Student: The target is a DUF2283 domain-containing protein from the Microgenomates group.

Target sequence: MKVHYDENEDILMIELARKKIDDSYEVDHGFVSVSEKGEPVLVEIFKASEFFKRESKVLPREIKQKFFANF

Starting nanobody, numbered sequentially along the chain: QVQLVESGGGLVQAGGSLRLSCAASGSISRIRFMGWYRQAPGKERELVAAIHTGEGWTYYADSVKGRFTISRDNAKNTVYLQMNSLKPEDTAVYYCAAGPAFLQRDYWGQGTQVTVSS

A model of the two together, with the target as the first chain:
């Protein structure tokens, strides 16, 4: 699992697998991209800085660090 | 192999409108996102608008919300950017980009110049 933050677009990318993306589906804060067999490959979280500011008020610190610790 | 061809740029007075087109051809079966970036002289390229080819999802930069509209013609594999209420700050080279995921921008057009005079 690889995590990358794109500062220019404010998007957090989480690569779940090294497979070709066949399709993508909208979720609350971005997109989940899947392989031909429907396996999760990539998660893109939009407006990630707003997500962290909002969630830092209500989320335990250890959950935030676990989510982004591999960055 | 994907080719993106932009058209529709030009010179327009402030307050005017332009419509940009980006036609995609080639091996497009896995293209899920198309969008527009712009780059003004001396500035970084910035995302303007994007659209998901299979869903009704769209994205707009804050600087263009309410003035620009992205749309898609499924039959022609073409994406449009309708630019209304243009400002001199919108002056830039506009690039079409496409890929299988929002930030996997594998393919780029050569750009089309938009110049907005005051």
């Amino acid at each position: 699992m690889k995590v990358h933050y794109d500062e220019n677009e404010d998007i957090l990318m989480i690569e779940l697998a090294r497979k070709k993306i066949d399709d993508s589906y909208e979720v609350d804060h971005g997109f989940v991209s899947v392989s031909e067999k429907g396996e999760p490959v990539l998660v893109e979280i939009f407006k990630a800085s707003e997500f962290f500011k909002r969630e830092s008020k209500v989320l335990p610190r250890e959950i935030k660090q676990k989510f982004f610790a591999n960055f | 192999q994907v080719q993106l061809v932009e058209s529709g740029g030009g010179l327009v007075q402030a307050g005017g409108s332009l419509r940009l087109s980006c036609a995609a051809s080639g091996s497009i079966s896995r293209i899920r996102f198309m969008g527009w970036y712009r780059q003004a002289p001396g500035k970084e390229r910035e995302l303007v608008a994007a659209i998901h080819t299979g869903e009704g999802w769209t994205y707009y930069a804050d600087s263009v919300k309410g003035r620009f509209t992205i749309s898609r013609d499924n039959a022609k594999n073409t994406v449009y950017l309708q630019m209304n209420s243009l400002k001199p700050e919108d002056t830039a080279v506009y690039y079409c980009a496409a890929g299988p995921a929002f930030l996997q921008r594998d393919y780029w057009g050569q750009g089309t110049q938009v110049t907005v005079s005051s």

Tutor: Every structure and binding outcome here is a prediction, and none has been measured.

Student: Is F102T, in the binder's CDR3, predicted to favour binding or disfavour it?

Tutor: Disfavour it. Phe102 rests against the target's Ile11 and Phe46, and its backbone hydrogen-bonds to Glu44. With threonine, the binder has no reliable placement. A small polar side chain probably cannot cover that hydrophobic patch.

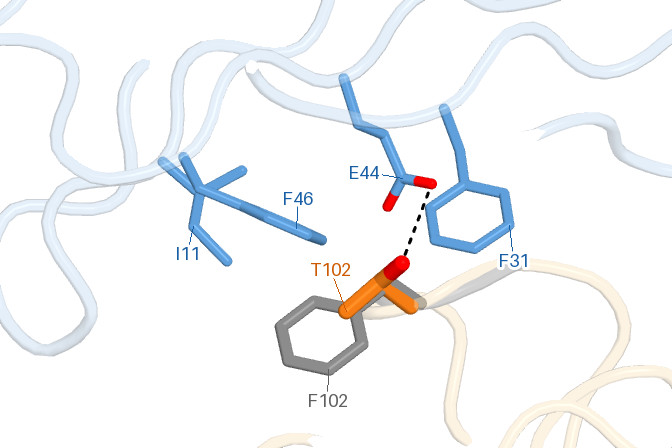
F102T beside the target's Ile11, Phe31, Glu44 and Phe46, with the old side chain gray, the new one orange and target residues blue. Only one of the repeated predictions is pictured each time, with dashes for its possible hydrogen bonds; the text goes by what most predictions agree on, which may be fewer bonds.

Student: What's the verdict on H52N with L103F?

Tutor: Unfavourable, with weaker predicted binding. In CDR2, His52 hydrogen-bonds to the target's Ser24 and touches Phe31. In CDR3, Leu103 lies against the target's Asp6, Ile11 and Met13, with a backbone hydrogen bond to Glu44. The new binding mode is uncertain. Asparagine loses a ring and phenylalanine may be too bulky, but either could be responsible.

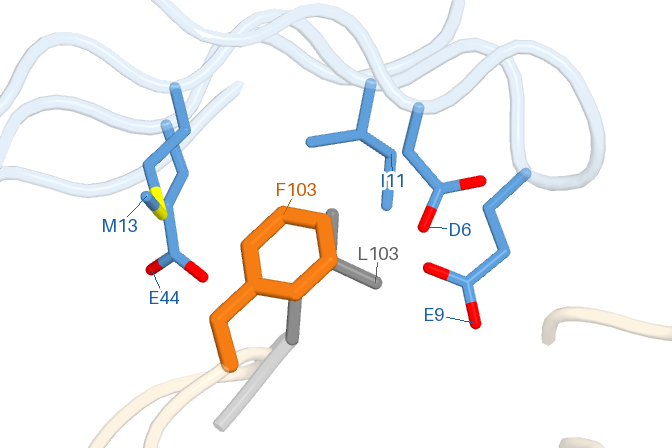
L103F with the target's Asp6, Glu9, Ile11, Met13 and Glu44.

Student: Are R30T, R32Y and F33Y together expected to increase affinity?

Tutor: No, a decrease is expected. In CDR1, Arg30 touches the target's Lys20, Arg32 forms a salt bridge with Asp23, and Phe33 meets Phe31. No dependable pose emerges afterwards. Removing two positive charges near an acidic stretch may hurt, as might the added hydroxyl at 33.

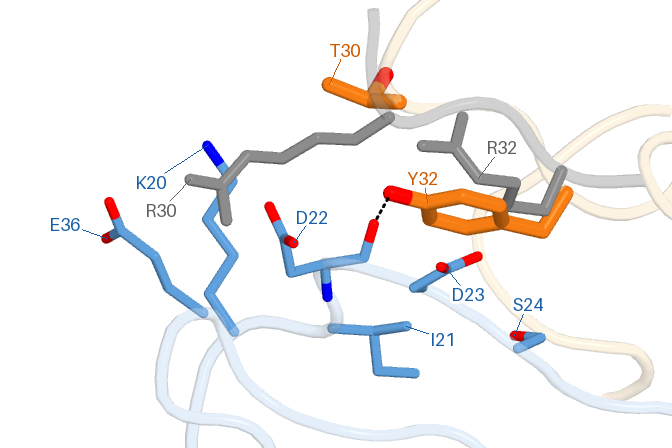
R32Y and R30T with the target's Lys20 to Ser24 and Glu36.

Student: Would ordering A101D give me a better binder than I have now?

Tutor: No, a worse one, by prediction. Ala101 in CDR3 only grazes the target's Ile21, Ser33, Leu42 and Glu44, and aspartate leaves the pose unresolved. It plausibly crowds that spot while bringing a negative charge near Glu44.

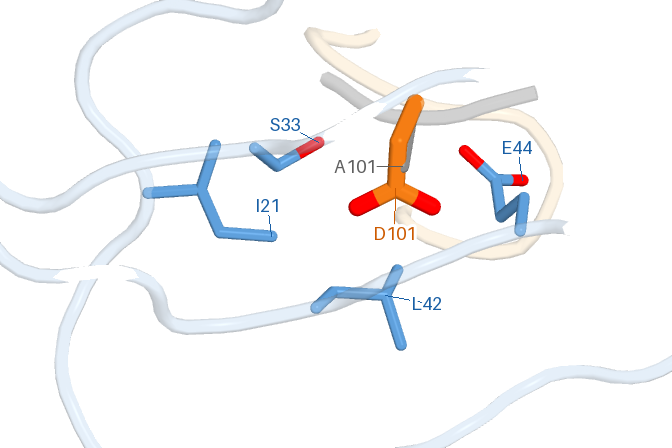
A101D among the target's Ile21, Ser33, Leu42 and Glu44.

Student: Does R30S with W57S reduce the binder's hold on the target?

Tutor: Yes, the modelled hold is reduced, so the starting sequence remains the best design so far. Arg30 touches the target's Lys20, while Trp57 in CDR2 covers Phe31 and Phe46. With two serines, the binder finds no settled position. Losing the aromatic cover is a reasonable suspect, though the changes aren't separated.

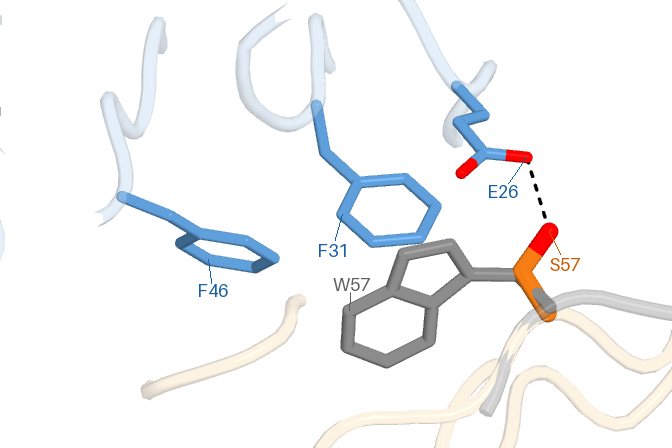
W57S near the target's Glu26, Phe31 and Phe46.

Student: Does the R32H, Q104L variant bind more tightly than the best design so far?

Tutor: Yes, it is predicted to, and both changes carry forward. His32 gives up arginine's salt bridge with the target's Asp23, but hydrogen-bonds to the backbone of Asp22 and nestles against Asp23 and Ser24. In CDR3, Gln104 only skims the target's Ile21 and Leu42, whereas Leu104 packs against Leu42, a natural hydrophobic pairing. Either could supply the gain, and the salt bridge is evidently dispensable in this combination.

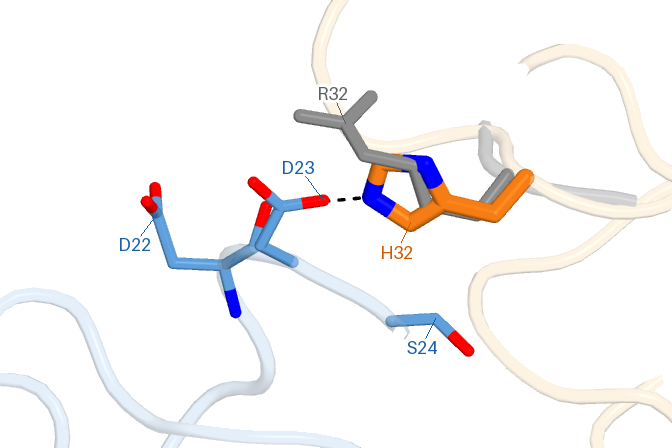
R32H beside the target's Asp22, Asp23 and Ser24.

Student: Do F33W, E55S and W57Y together favour binding or disfavour it?

Tutor: They favour it in the prediction, and all three are kept. Trp33 reaches the target's Phe46 as well as Phe31, which phenylalanine already touches. In CDR2, Ser55 replaces a like-charge encounter with the target's Glu26 by a hydrogen bond. Tyr57 retains tryptophan's contacts with Glu26, Phe31 and Phe46. Elsewhere, the binder's His52 picks up a hydrogen bond to Ser24 as His32 loses touch with it. Wider aromatic cover and less repulsion may both contribute.

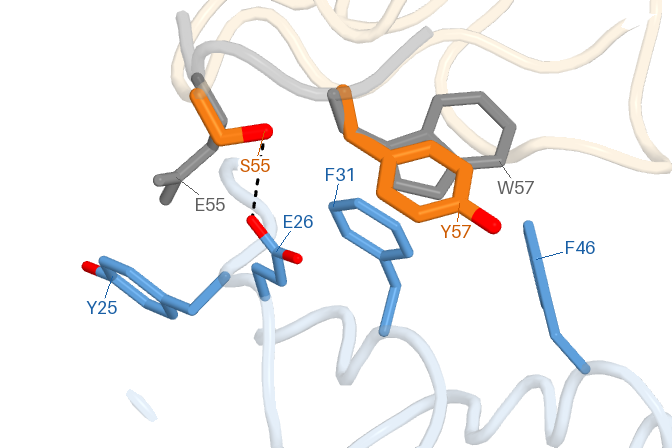
W57Y and E55S with the target's Tyr25, Glu26, Phe31 and Phe46.

Student: What's the verdict on Y59P?

Tutor: Favourable: predicted binding improves, making this the best design so far. Tyr59 in CDR2 touches and hydrogen-bonds to the target's Glu9, while proline merely brushes Phe46. The binder's Tyr57 also loses contact with Glu26. These contacts don't explain the gain. Proline might stiffen the backbone usefully, but that is a guess.

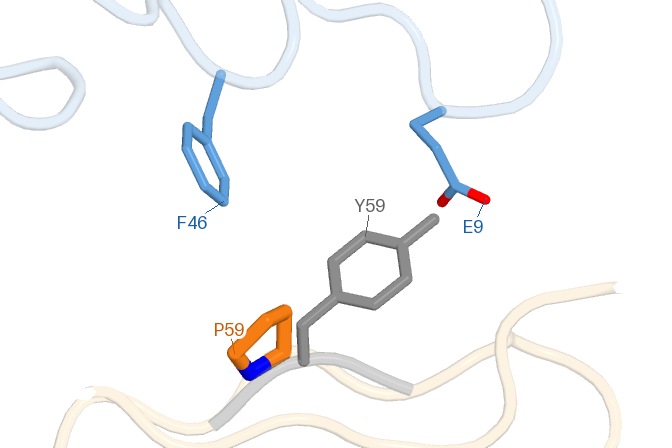
Y59P with the target's Glu9 and Phe46.

Student: Is A101P expected to increase affinity?

Tutor: No, a large decrease is expected. Alanine's light contacts with the target's Ile21, Ser33, Leu42 and Glu44 give way to an uncertain pose. Proline adds bulk and restricts the backbone, possibly disturbing the neighbouring binder residues 102 and 103, whose backbones bond to Glu44.

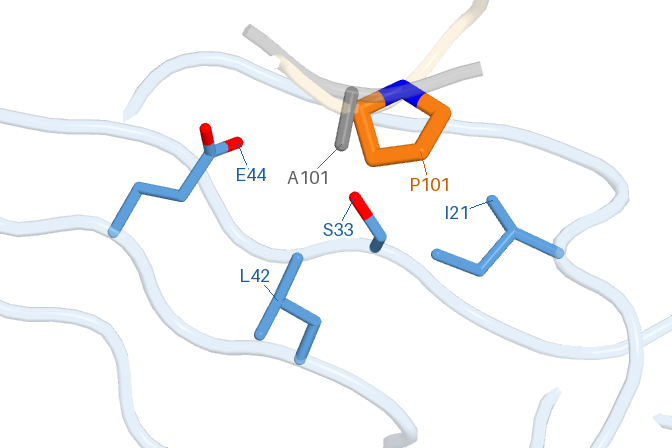
A101P among the target's Ile21, Ser33, Leu42 and Glu44.

Student: Would ordering W33S get me a better binder?

Tutor: No, a far worse one is predicted. Trp33 spans the target's Phe31 and Phe46, whereas serine makes no lasting contact. The binder's Phe102 also loses a contact with Glu9. Because this change comes alone, it is good evidence that position 33 needs a large side chain over those rings.

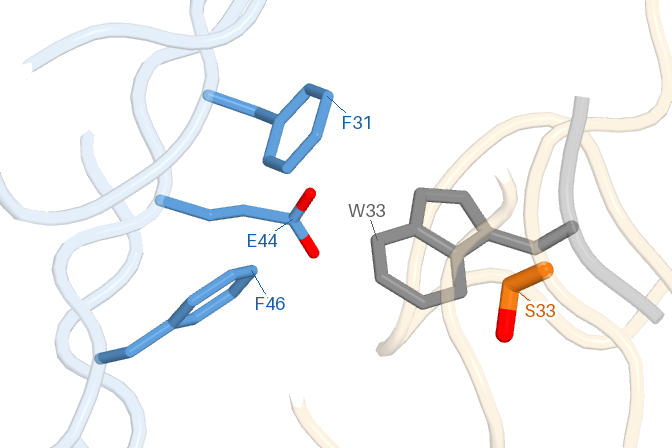
W33S near the target's Phe31, Glu44 and Phe46.

Student: Does Y57N with L103V loosen the binder's hold?

Tutor: Yes, the computed hold is greatly reduced, with no trustworthy pose. Tyr57 covers the target's Phe31 and Phe46, and Leu103 reaches Asp6, Ile11 and Met13. Asparagine is smaller and polar, and valine is shorter than leucine, so both patches may be left underfilled. The blame can't be divided between them.

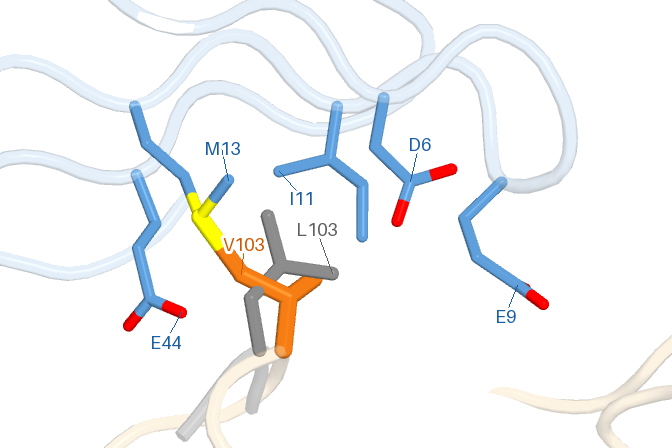
L103V with the target's Asp6, Glu9, Ile11, Met13 and Glu44.

Student: Does the R30S, H32R, W33F variant bind more tightly than the best design so far?

Tutor: No, predicted binding is weaker. By now Arg30 forms a salt bridge with the target's Asp22, hydrogen-bonds to the backbone of Ile21 and touches Lys20 despite their like charges. Serine hardly reaches Ile21 or Asp22. Arg32 restores the Asp23 salt bridge but loses histidine's bond to the Asp22 backbone, and Phe33 keeps Phe31 but misses Phe46. The regained salt bridge apparently can't offset the combined losses.

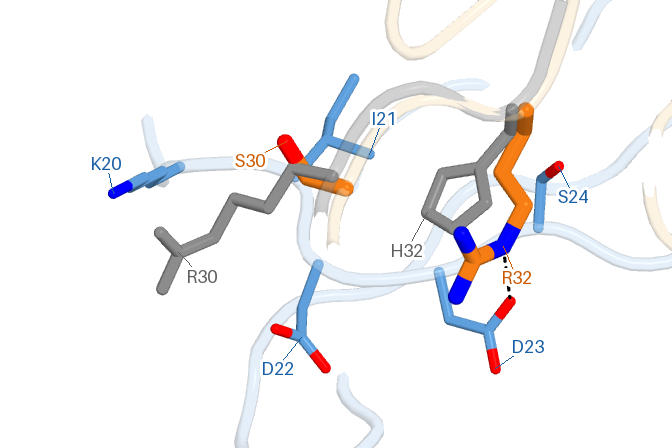
H32R and R30S along the target's Lys20 to Ser24.

Student: Do R30Y, P100K and F102P together favour binding or disfavour it?

Tutor: They strongly disfavour it in the prediction, and the pose becomes doubtful. Tyrosine cannot reproduce Arg30's salt bridge with the target's Asp22. Lysine puts a charge where Pro100 in CDR3 meets the target's Ile21. Proline at 102 removes the ring lying against Glu9, Ile11 and Phe46, and lacks the backbone NH that could bond to Glu44. Any of these might be costly.

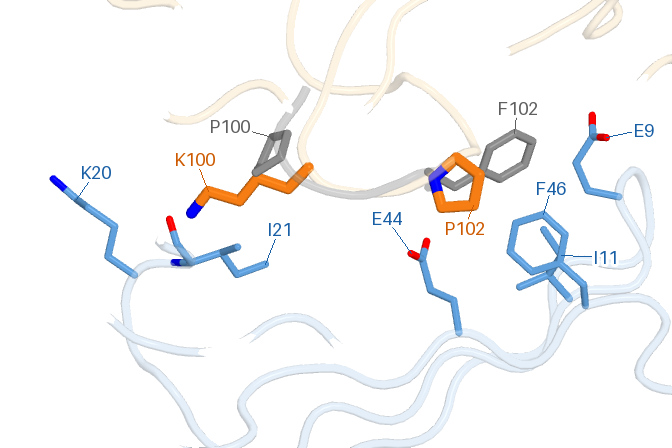
F102P and P100K, laid onto the earlier design's pose, with the target's Glu9, Ile11, Lys20, Ile21, Glu44 and Phe46.

Student: What's the verdict on L104I?

Tutor: Neutral. Predicted binding is about the same, so leucine stays. Leu104 sits against the target's Leu42, while isoleucine only grazes Ile21 and Leu42. Close packing here seems not to be critical, at least between these similar hydrophobic residues.

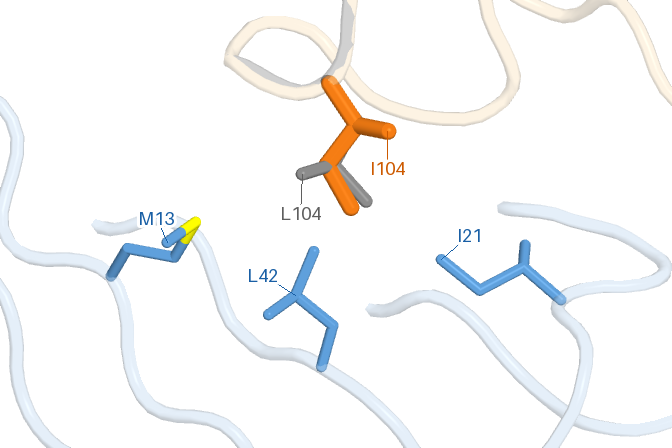
L104I near the target's Met13, Ile21 and Leu42.

Student: Is Y57W with A101V expected to increase affinity?

Tutor: No, a large decrease is expected, with no convincing pose. Tyr57 lies on the target's Phe31 and Phe46, as tryptophan does in earlier designs. That makes valine the likelier culprit, branching out where Ala101 just clears Ile21, Ser33, Leu42 and Glu44. Still, tryptophan may fit less well now that the binder has Trp33.

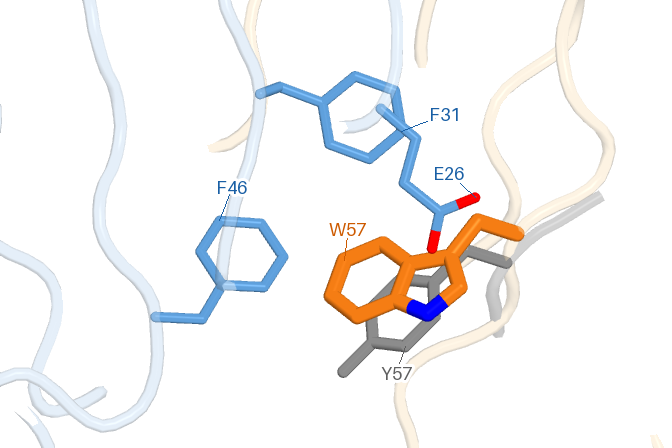
Y57W beside the target's Glu26, Phe31 and Phe46.

Student: Would ordering A101Q give me a better binder?

Tutor: No, a much worse one, by prediction. Glutamine packs against the target's Leu42, which alanine only brushes, and the binder's His32 and His52 gain contact with Ser24. But Arg30 loses its Lys20 contact and its bond to the Ile21 backbone, and His32 no longer packs against Asp22. The longer side chain seems to shift the binder, at CDR1's expense.

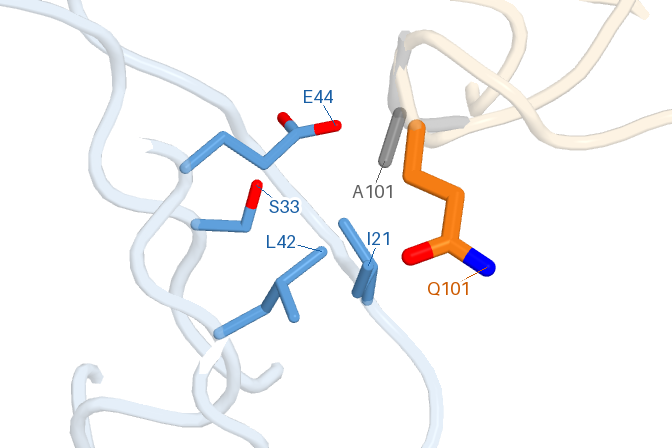
A101Q among the target's Ile21, Ser33, Leu42 and Glu44.

Student: Which design comes out best overall?

Tutor: The one carrying R32H, F33W, E55S, W57Y, Y59P and Q104L. Its predicted binding is far better than the starting design's, and its interface is modelled with confidence.

Its sequence: QVQLVESGGGLVQAGGSLRLSCAASGSISRIHWMGWYRQAPGKERELVAAIHTGSGYTPYADSVKGRFTISRDNAKNTVYLQMNSLKPEDTAVYYCAAGPAFLLRDYWGQGTQVTVSS

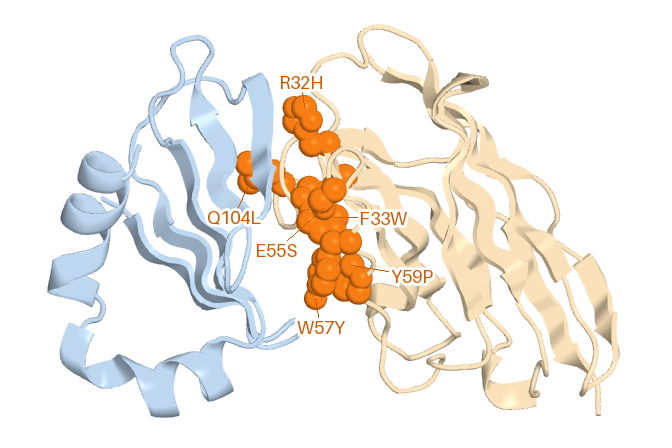
The whole final complex, with the target pale blue, the binder pale orange and the side chains that differ from the start as orange spheres.

Student: So what does this target want from a binder?

Tutor: The predictions favour hydrophobic cover on its strands. Binder Trp33 and Tyr57 supply rings for the target's Phe31 and Phe46. Phe102 and Leu103 cover its Ile11, with leucine also reaching Met13, and both bond to Glu44 through their backbones. Pro100 meets the target's Ile21, and position 104 accepts leucine or isoleucine near Leu42.

Around that core, they favour well-placed polar partners: binder Arg30 and His32 for the target's Ile21 to Asp23, His52 for Ser24, and a small neutral residue at 55 beside Glu26, though these are supported only by grouped changes. Proline is preferred to tyrosine at 59, for unclear reasons.

They argue against small polar replacements at binder positions 33 and 102, and probably 57, and against enlarging Ala101. Every design with a bigger residue there is predicted to bind more weakly, even though alanine itself scarcely touches the target.